# Shaping a minibinder against a DM2 domain-containing protein

The binder covers a largely helical surface of a DM2 domain-containing protein from Sphingomonas, where exposed aromatic and aliphatic side chains lie among lysines and arginines. The binder has 78 residues, and the first two of its three helices form the interface. All structures and outcomes here are computed predictions, with no laboratory measurement behind them.

Target sequence: MGEASLTISAVAVSPGKRHHKRRLSREETVATKKKAGAEEAAATQTKAGTGIHAAVQPSKELGVIVGNDALPRSEVISKVWGYIKSKNLQNPENKREILADADLQKVFGRDKCTMFEMNKYISQHLTKV

Starting binder: NNNMSPSARRRYVENLMQLFIIAFLIMFKIFREEGDMDEFREQARWLYEEFREEAKKYGVADEIDRFYERLRREVDRQ

Co-folded model of the target and the binder:
Amino acid sequence: MGEASLTISAVAVSPGKRHHKRRLSREETVATKKKAGAEEAAATQTKAGTGIHAAVQPSKELGVIVGNDALPRSEVISKVWGYIKSKNLQNPENKREILADADLQKVFGRDKCTMFEMNKYISQHLTKV
Amino acid sequence: NNNMSPSARRRYVENLMQLFIIAFLIMFKIFREEGDMDEFREQARWLYEEFREEAKKYGVADEIDRFYERLRREVDRQ
């Protein structure tokens, strides 16, 4: 009794305290913050936080998917990913590949792309506010 | 590519790293909310591989590797 289960339970309770609170920001940055709450830690650690909150204006084509109002770049990427998952647009035979539907084709300029290309094309449809 | 000024190359590389980190964290949020962390890890590996190929063209694949390892460790620690 108590072999593996005690170890697992201790992880759930307060292993963070035992983690020596390494004055860190890193663990808290990534692991636990809900999107809304992780802003500060992400910014401290990756600098991506400052860029993640900058408002951008979507093009008309991208706006069909993410709305026409200016919004943070992170929200743009989040909405596009949500769209892709809800429509099952990853190629089942090559999940690295995004298969654009009619609306995404207007953003990508082609009928398929990689994950990197997708993020690049999305960025090309954003303008700084 | 080879015609890019040093400052333009630095800006592009910085933007590349920011995009990778943002995309990784967005995927983490989405898949965690769906309760599908095995799929997250697979998708995150594919994202990393794709961004690494681009970073390699600019001689900075090691920066992507370092960010990926740090981000993975943070995710695994929860």

Each mutant is built on the current lead, the best design so far, beginning with this starting binder. Mutated positions always belong to the binder.

## Mutant 1

The mutation is E to M at position 54, where the helix 2 glutamate lies against target F116. As a result, predicted affinity decreases, and the lead is unchanged. No reliable pose emerges to explain why. Methionine might seem a natural partner for an aromatic ring, but this site may be exposed enough to prefer a charged tip.

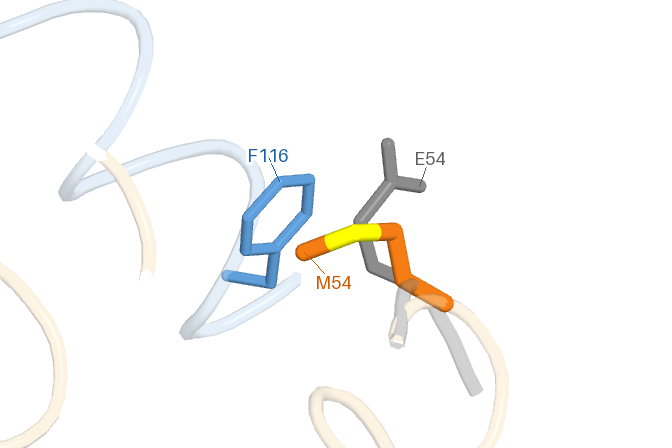
E to M at position 54, overlaid on the lead's pose beside target F116, with the old side chain gray, the new one orange and the target blue. Only one of the repeated predictions is pictured each time, with dashes for its possible hydrogen bonds; the text follows the consensus of the predictions, so the two can differ.

## Mutant 2

This mutant combines W to V at position 46, L to I at position 47 and V to Y at position 75. Binder W46 rests on target K95, R96 and M115, L47 shares that methionine, and V75 in helix 3 has no regular partner. If these mutations go ahead, the current lead is predicted to remain the better binder by far. The mutant's placement is uncertain. Losing the broad tryptophan ring is a plausible cause, though the other mutations may contribute.

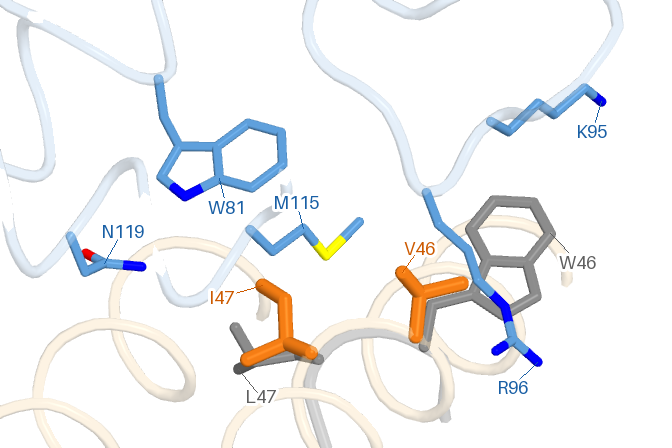
W to V at position 46 and L to I at position 47, overlaid near target K95, R96 and M115.

## Mutant 3

Q to M at position 43 accompanies E to I at position 54. Binder Q43 hydrogen-bonds to target Q90 and touches target M115, while E54 meets target F116. The predicted verdict is that the pair destabilizes binding. No dependable pose results, but methionine cannot reproduce glutamine's hydrogen bonding, and position 54 again loses its charge.

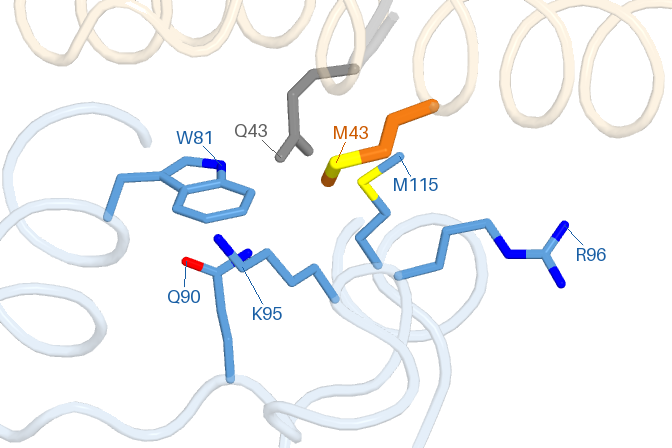
Q to M at position 43, near target W81, Q90 and M115.

## Mutant 4

The mutations are I to V at position 22, K to E at position 29 and E to Q at position 50. Binder I22 sits against target I52 and I77, K29 grazes target K35, and E50 hydrogen-bonds to target T114. With these in place, the binder is predicted to underperform the current lead. Its pose is unresolved, and the shorter hydrophobic side chain cannot be judged apart from the two charge changes.

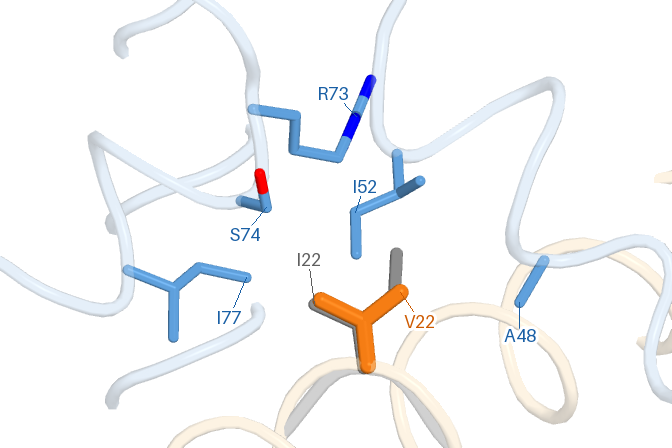
I to V at position 22, overlaid near target I52 and I77.

## Mutant 5

M to V at position 27 joins E to D at position 49. Binder M27 leans on target W81, and E49 forms a salt bridge with target R96. What this pair does to predicted binding is reduce it. There is no trustworthy pose, but both replacements are shorter and may fail to reach their partners.

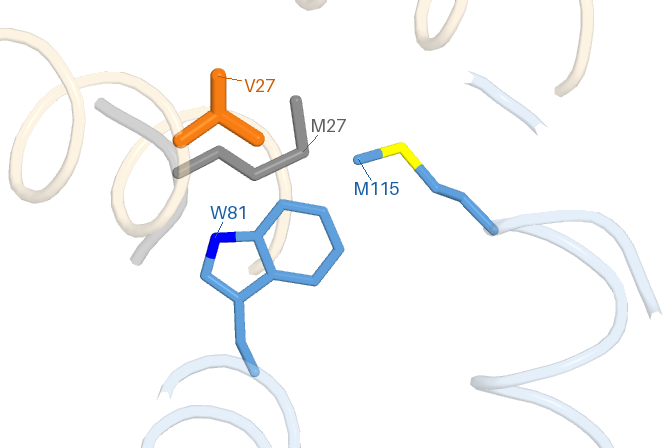
M to V at position 27, near target W81 and M115.

## Mutant 6

This mutant carries N to A at position 15, I to Y at position 26 and Q to I at position 43. Binder N15 has no lasting contact, I26 covers target S74, I77 and S78, and Q43 meets target Q90 and M115. Through these mutations, predicted affinity falls. No clear pose emerges. Tyrosine may crowd the target helix, and isoleucine cannot keep the hydrogen bond to target Q90.

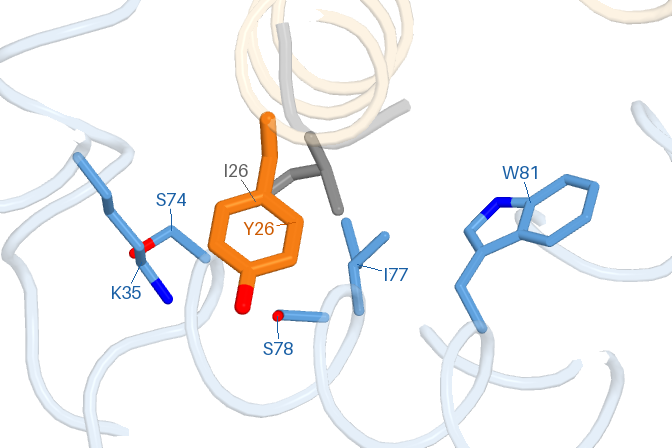
I to Y at position 26, overlaid near target S74, I77 and S78.

## Mutant 7

Here L to I at position 19 comes with E to K at position 54 and R to P at position 70. Binder L19 brushes target R73, I77 and S123, E54 touches target F116, and R70 has no consistent partner. As a result of the three mutations, computed affinity decreases, so the starting binder still leads. The pose is uncertain. Proline may disrupt helix 3, and lysine may be unwelcome near an already basic surface.

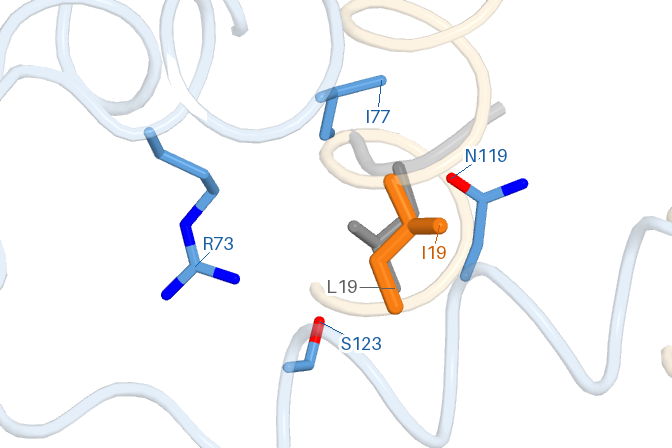
L to I at position 19, overlaid near target R73, I77, N119 and S123.

## Mutant 8

The mutation is I to Y at position 30, where the helix 1 isoleucine touches target W81 and K85. If it goes ahead, the current lead is predicted to be outperformed, so Y30 is carried forward. The binder shifts, and the tyrosine lies against target W81 and G82. Glycine has no side chain, so it probably leaves a shallow hollow that a flat ring covers well.

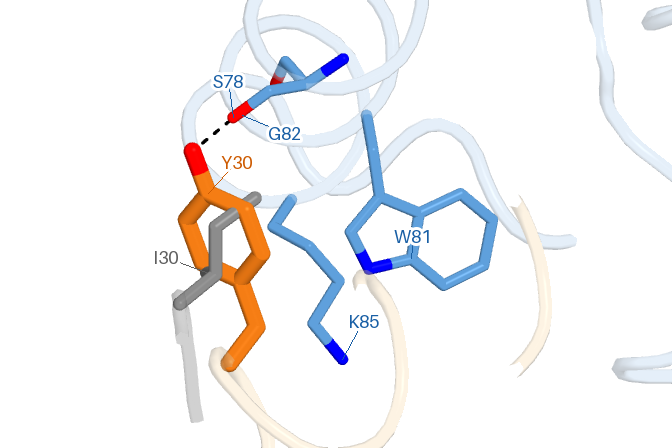
I to Y at position 30, near target S78, W81, G82 and K85.

## Mutant 9

R to I at position 32 is paired with E to D at position 49. Binder R32 has no regular partner, while E49 bridges to target R96. The computed verdict is weaker binding, and the lead stands. In a shifted pose, D49 loses the salt bridge and I32 only skims target K35. Helix 1 gains contacts with target A38, E39 and A48, but binder M27 leaves target W81 and the hydrogen bond to target Q90 disappears, apparently a poor exchange.

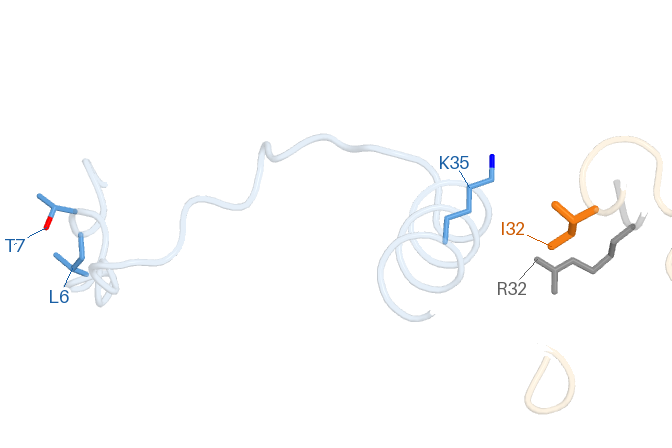
R to I at position 32, near target L6, T7 and K35.

## Mutant 10

R to K at position 32, a site without steady contact, now accompanies E to D at position 49, the partner of target R96. With both in place, the binder is expected to underperform the current lead. The pose moves and the salt bridge vanishes again, along with helix 2 contacts to target Q90, K95 and M115. Aspartate's shorter reach is the likely common cause in mutants 5, 9 and 10, although it is never tested alone.

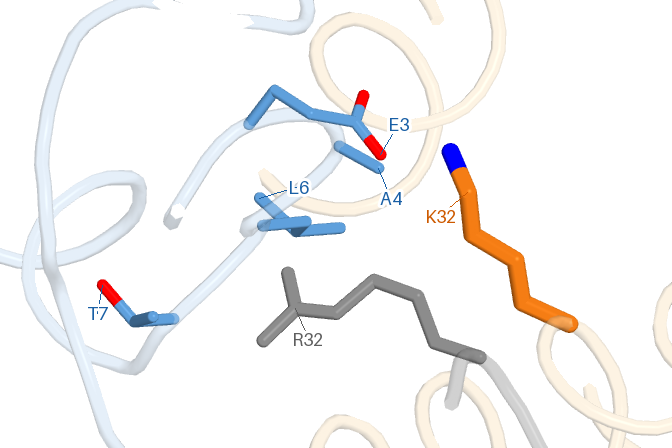
R to K at position 32, near target E3, A4, L6 and T7.

## Mutant 11

Helix 1 receives E to R at position 14, I to E at position 22 and E to K at position 33. In the current lead, I22 rests on target S74 and I77, and neither glutamate has a steady partner. What the trio does to predicted binding is improve it greatly, and all three are carried forward.

The binder resettles with E22 against target A48 and I52. Binder I21 gains target T44, I26 gains target R73, and F31 gains target W81. The benefit may come from this new seating, but no single mutation can be credited. Binder R14 and K33 have no lasting contacts to reveal their roles.

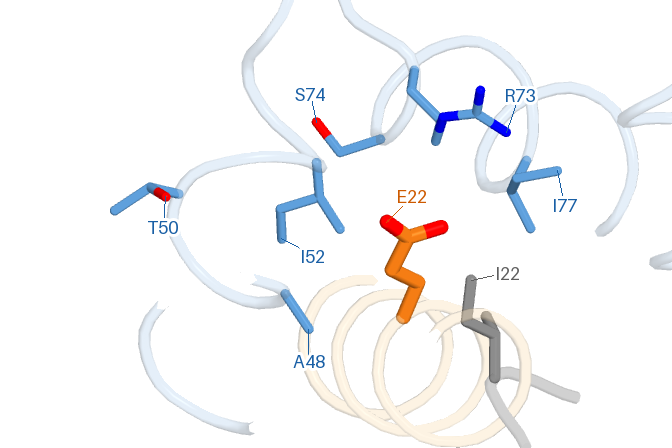
I to E at position 22, near target A48, I52, S74 and I77.

## Mutant 12

The mutation is F to M at position 51, whose helix 2 ring lies against target F116. Through this one change, predicted affinity falls sharply, and the lead stands. Methionine still touches target F116, but binder W46 loses target M115, and binder E39 replaces Q43 as the partner of target Q90. A flexible chain probably braces helix 2 less well than a rigid ring.

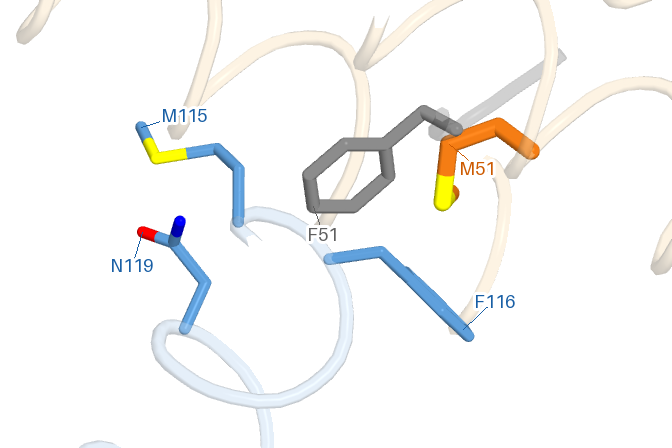
F to M at position 51, near target M115, F116 and N119.

## Mutant 13

A to Y at position 23 joins L to I at position 25. Both old residues make only glancing contact, A23 with target N119 and L25 with target G49 and I52. As a result of the pair, predicted affinity decreases steeply. Binder Y23 reaches target I77 and M118 and hydrogen-bonds to the backbone of target M115, while I25 finds target L6. However, the pose shifts, and helix 1 loses target T44, Q45 and K120. The bulky tyrosine may gain its contacts by displacing the helix.

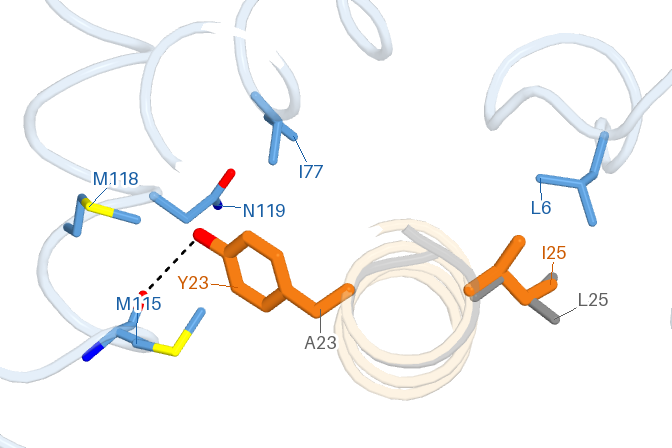
A to Y at position 23 and L to I at position 25, overlaid in the new pose near target L6, I77, M115 and M118.

## Mutant 14

F to Y at position 51 adds a hydroxyl to the ring that meets target F116. If this goes ahead, the current lead is expected to remain much the better binder. Tyrosine keeps that contact, but the binder moves, and its L19 loses target N119 and K120. The hydroxyl may be too bulky or too costly to bury. Together with mutant 12, this suggests a need for a nonpolar aromatic ring.

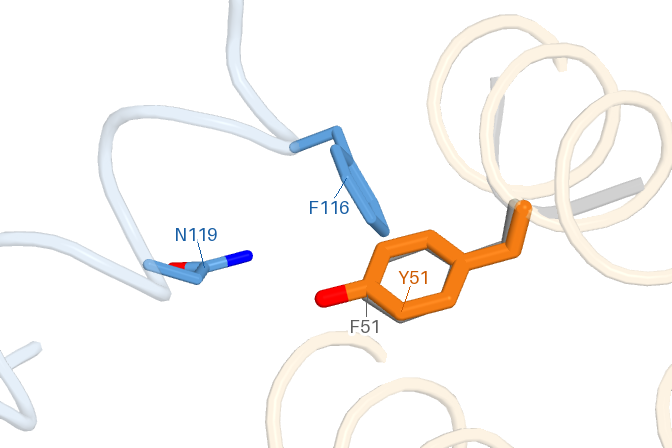
F to Y at position 51, overlaid in the new pose near target F116 and N119.

## Mutant 15

The mutations are E to F at position 22, M to W at position 27 and K to Y at position 29. Binder E22 contacts target A48 and I52, M27 contacts target W81, and K29 just reaches target S74. With these in place, the binder is predicted to underperform the current lead by a wide margin. No reliable pose is found. Three added aromatic side chains may be more than this face of the target can accommodate.

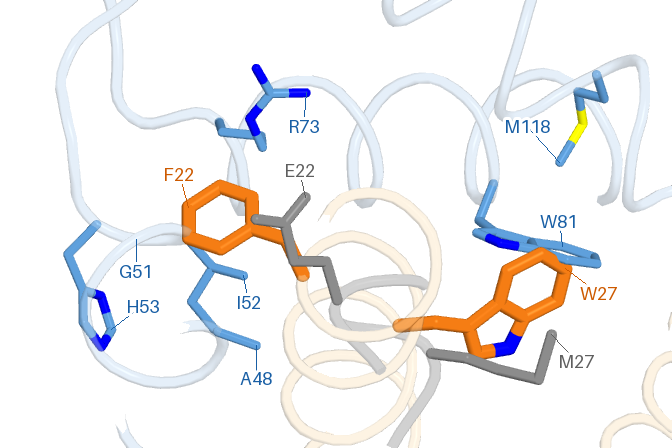
E to F at position 22 and M to W at position 27, overlaid near target A48, I52 and W81.

## Mutant 16

The mutation is Y to A at position 30, where the ring spans target S78, W81 and G82. What it does to predicted binding is reduce it severely, so Y30 stays. Alanine retains only target S78, and the shifted helix 1 loses target T44, Q45 and K120. Since tyrosine also outranks isoleucine here, its broad ring probably helps anchor the helix.

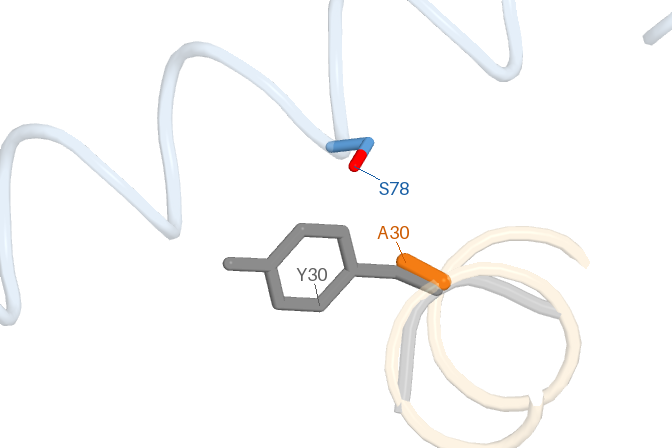
Y to A at position 30, overlaid in the new pose beside target S78.

## Mutant 17

E to I at position 22 is combined with I to G at position 26. Binder E22 touches target A48 and I52, while I26 lies against target I52, R73, S74 and I77. Through this pair, predicted affinity rises, and both mutations are kept.

Binder I22 now rests on target I52 and R73, and G26 only grazes the target helix. In the adjusted pose, binder I21 gives up target T44, Q45 and A48, but A23 gains target N119, and Y30 adds contact with target K85 and a backbone hydrogen bond with target S78. Although glycine usually weakens a helix, it may let the two proteins draw closer here. Its effect is not separated from that of I22.

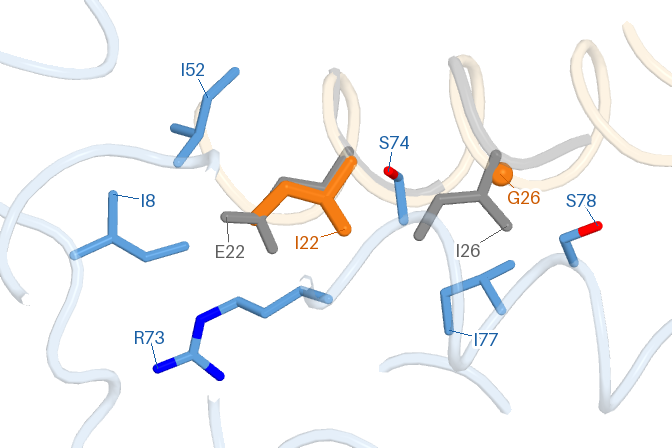
E to I at position 22 and I to G at position 26, overlaid in the new pose near target I52, R73, S74, I77 and S78.

## The resulting design

Mutant 17 is the best design overall, with a confidently modelled interface and far better predicted binding than the start. It differs from the start by E to R at position 14, I to G at position 26, I to Y at position 30 and E to K at position 33.

Final binder: NNNMSPSARRRYVRNLMQLFIIAFLGMFKYFRKEGDMDEFREQARWLYEEFREEAKKYGVADEIDRFYERLRREVDRQ

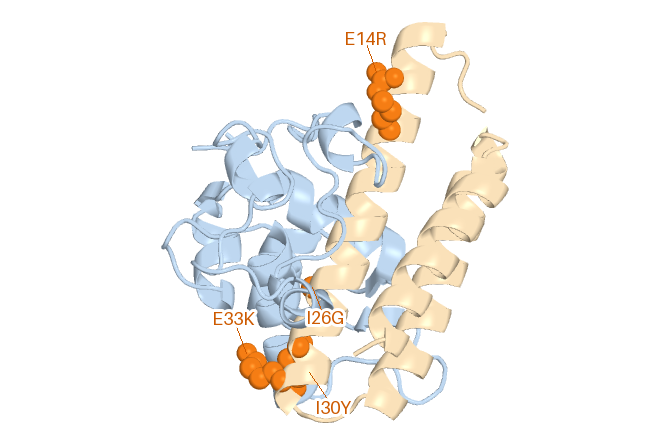
The final complex, with the target pale blue, the binder pale orange and side chains that differ from the start as orange spheres.

## What this target wants from a binder

The predictions favor an aromatic anchor on each interface helix: Y30 beside target W81 and G82, and F51 against target F116. Single mutations support both, as well as glutamate over methionine at position 54. Hydrophobic side chains complete the core, with M27 and F31 on target W81, L16 on target F116, and W46 and L47 on target M115.

Around this core, the predictions favor polar side chains with enough reach. Binder E49 and E50 pair with target R96, E39 with target K85, K29 with target E75, and Q43 with target Q90. Small residues appear to suit positions 23 and 26, while position 22 accepts isoleucine or glutamate, depending on the accompanying mutations. These preferences rest on modelled contacts and combined mutations, so they are less certain.

The predictions argue against removing either anchor ring or adding a hydroxyl at position 51. More tentatively, they disfavor shrinking W46, shortening E49, making position 43 hydrophobic, and placing large aromatic residues at positions 22, 23, 26 or 27.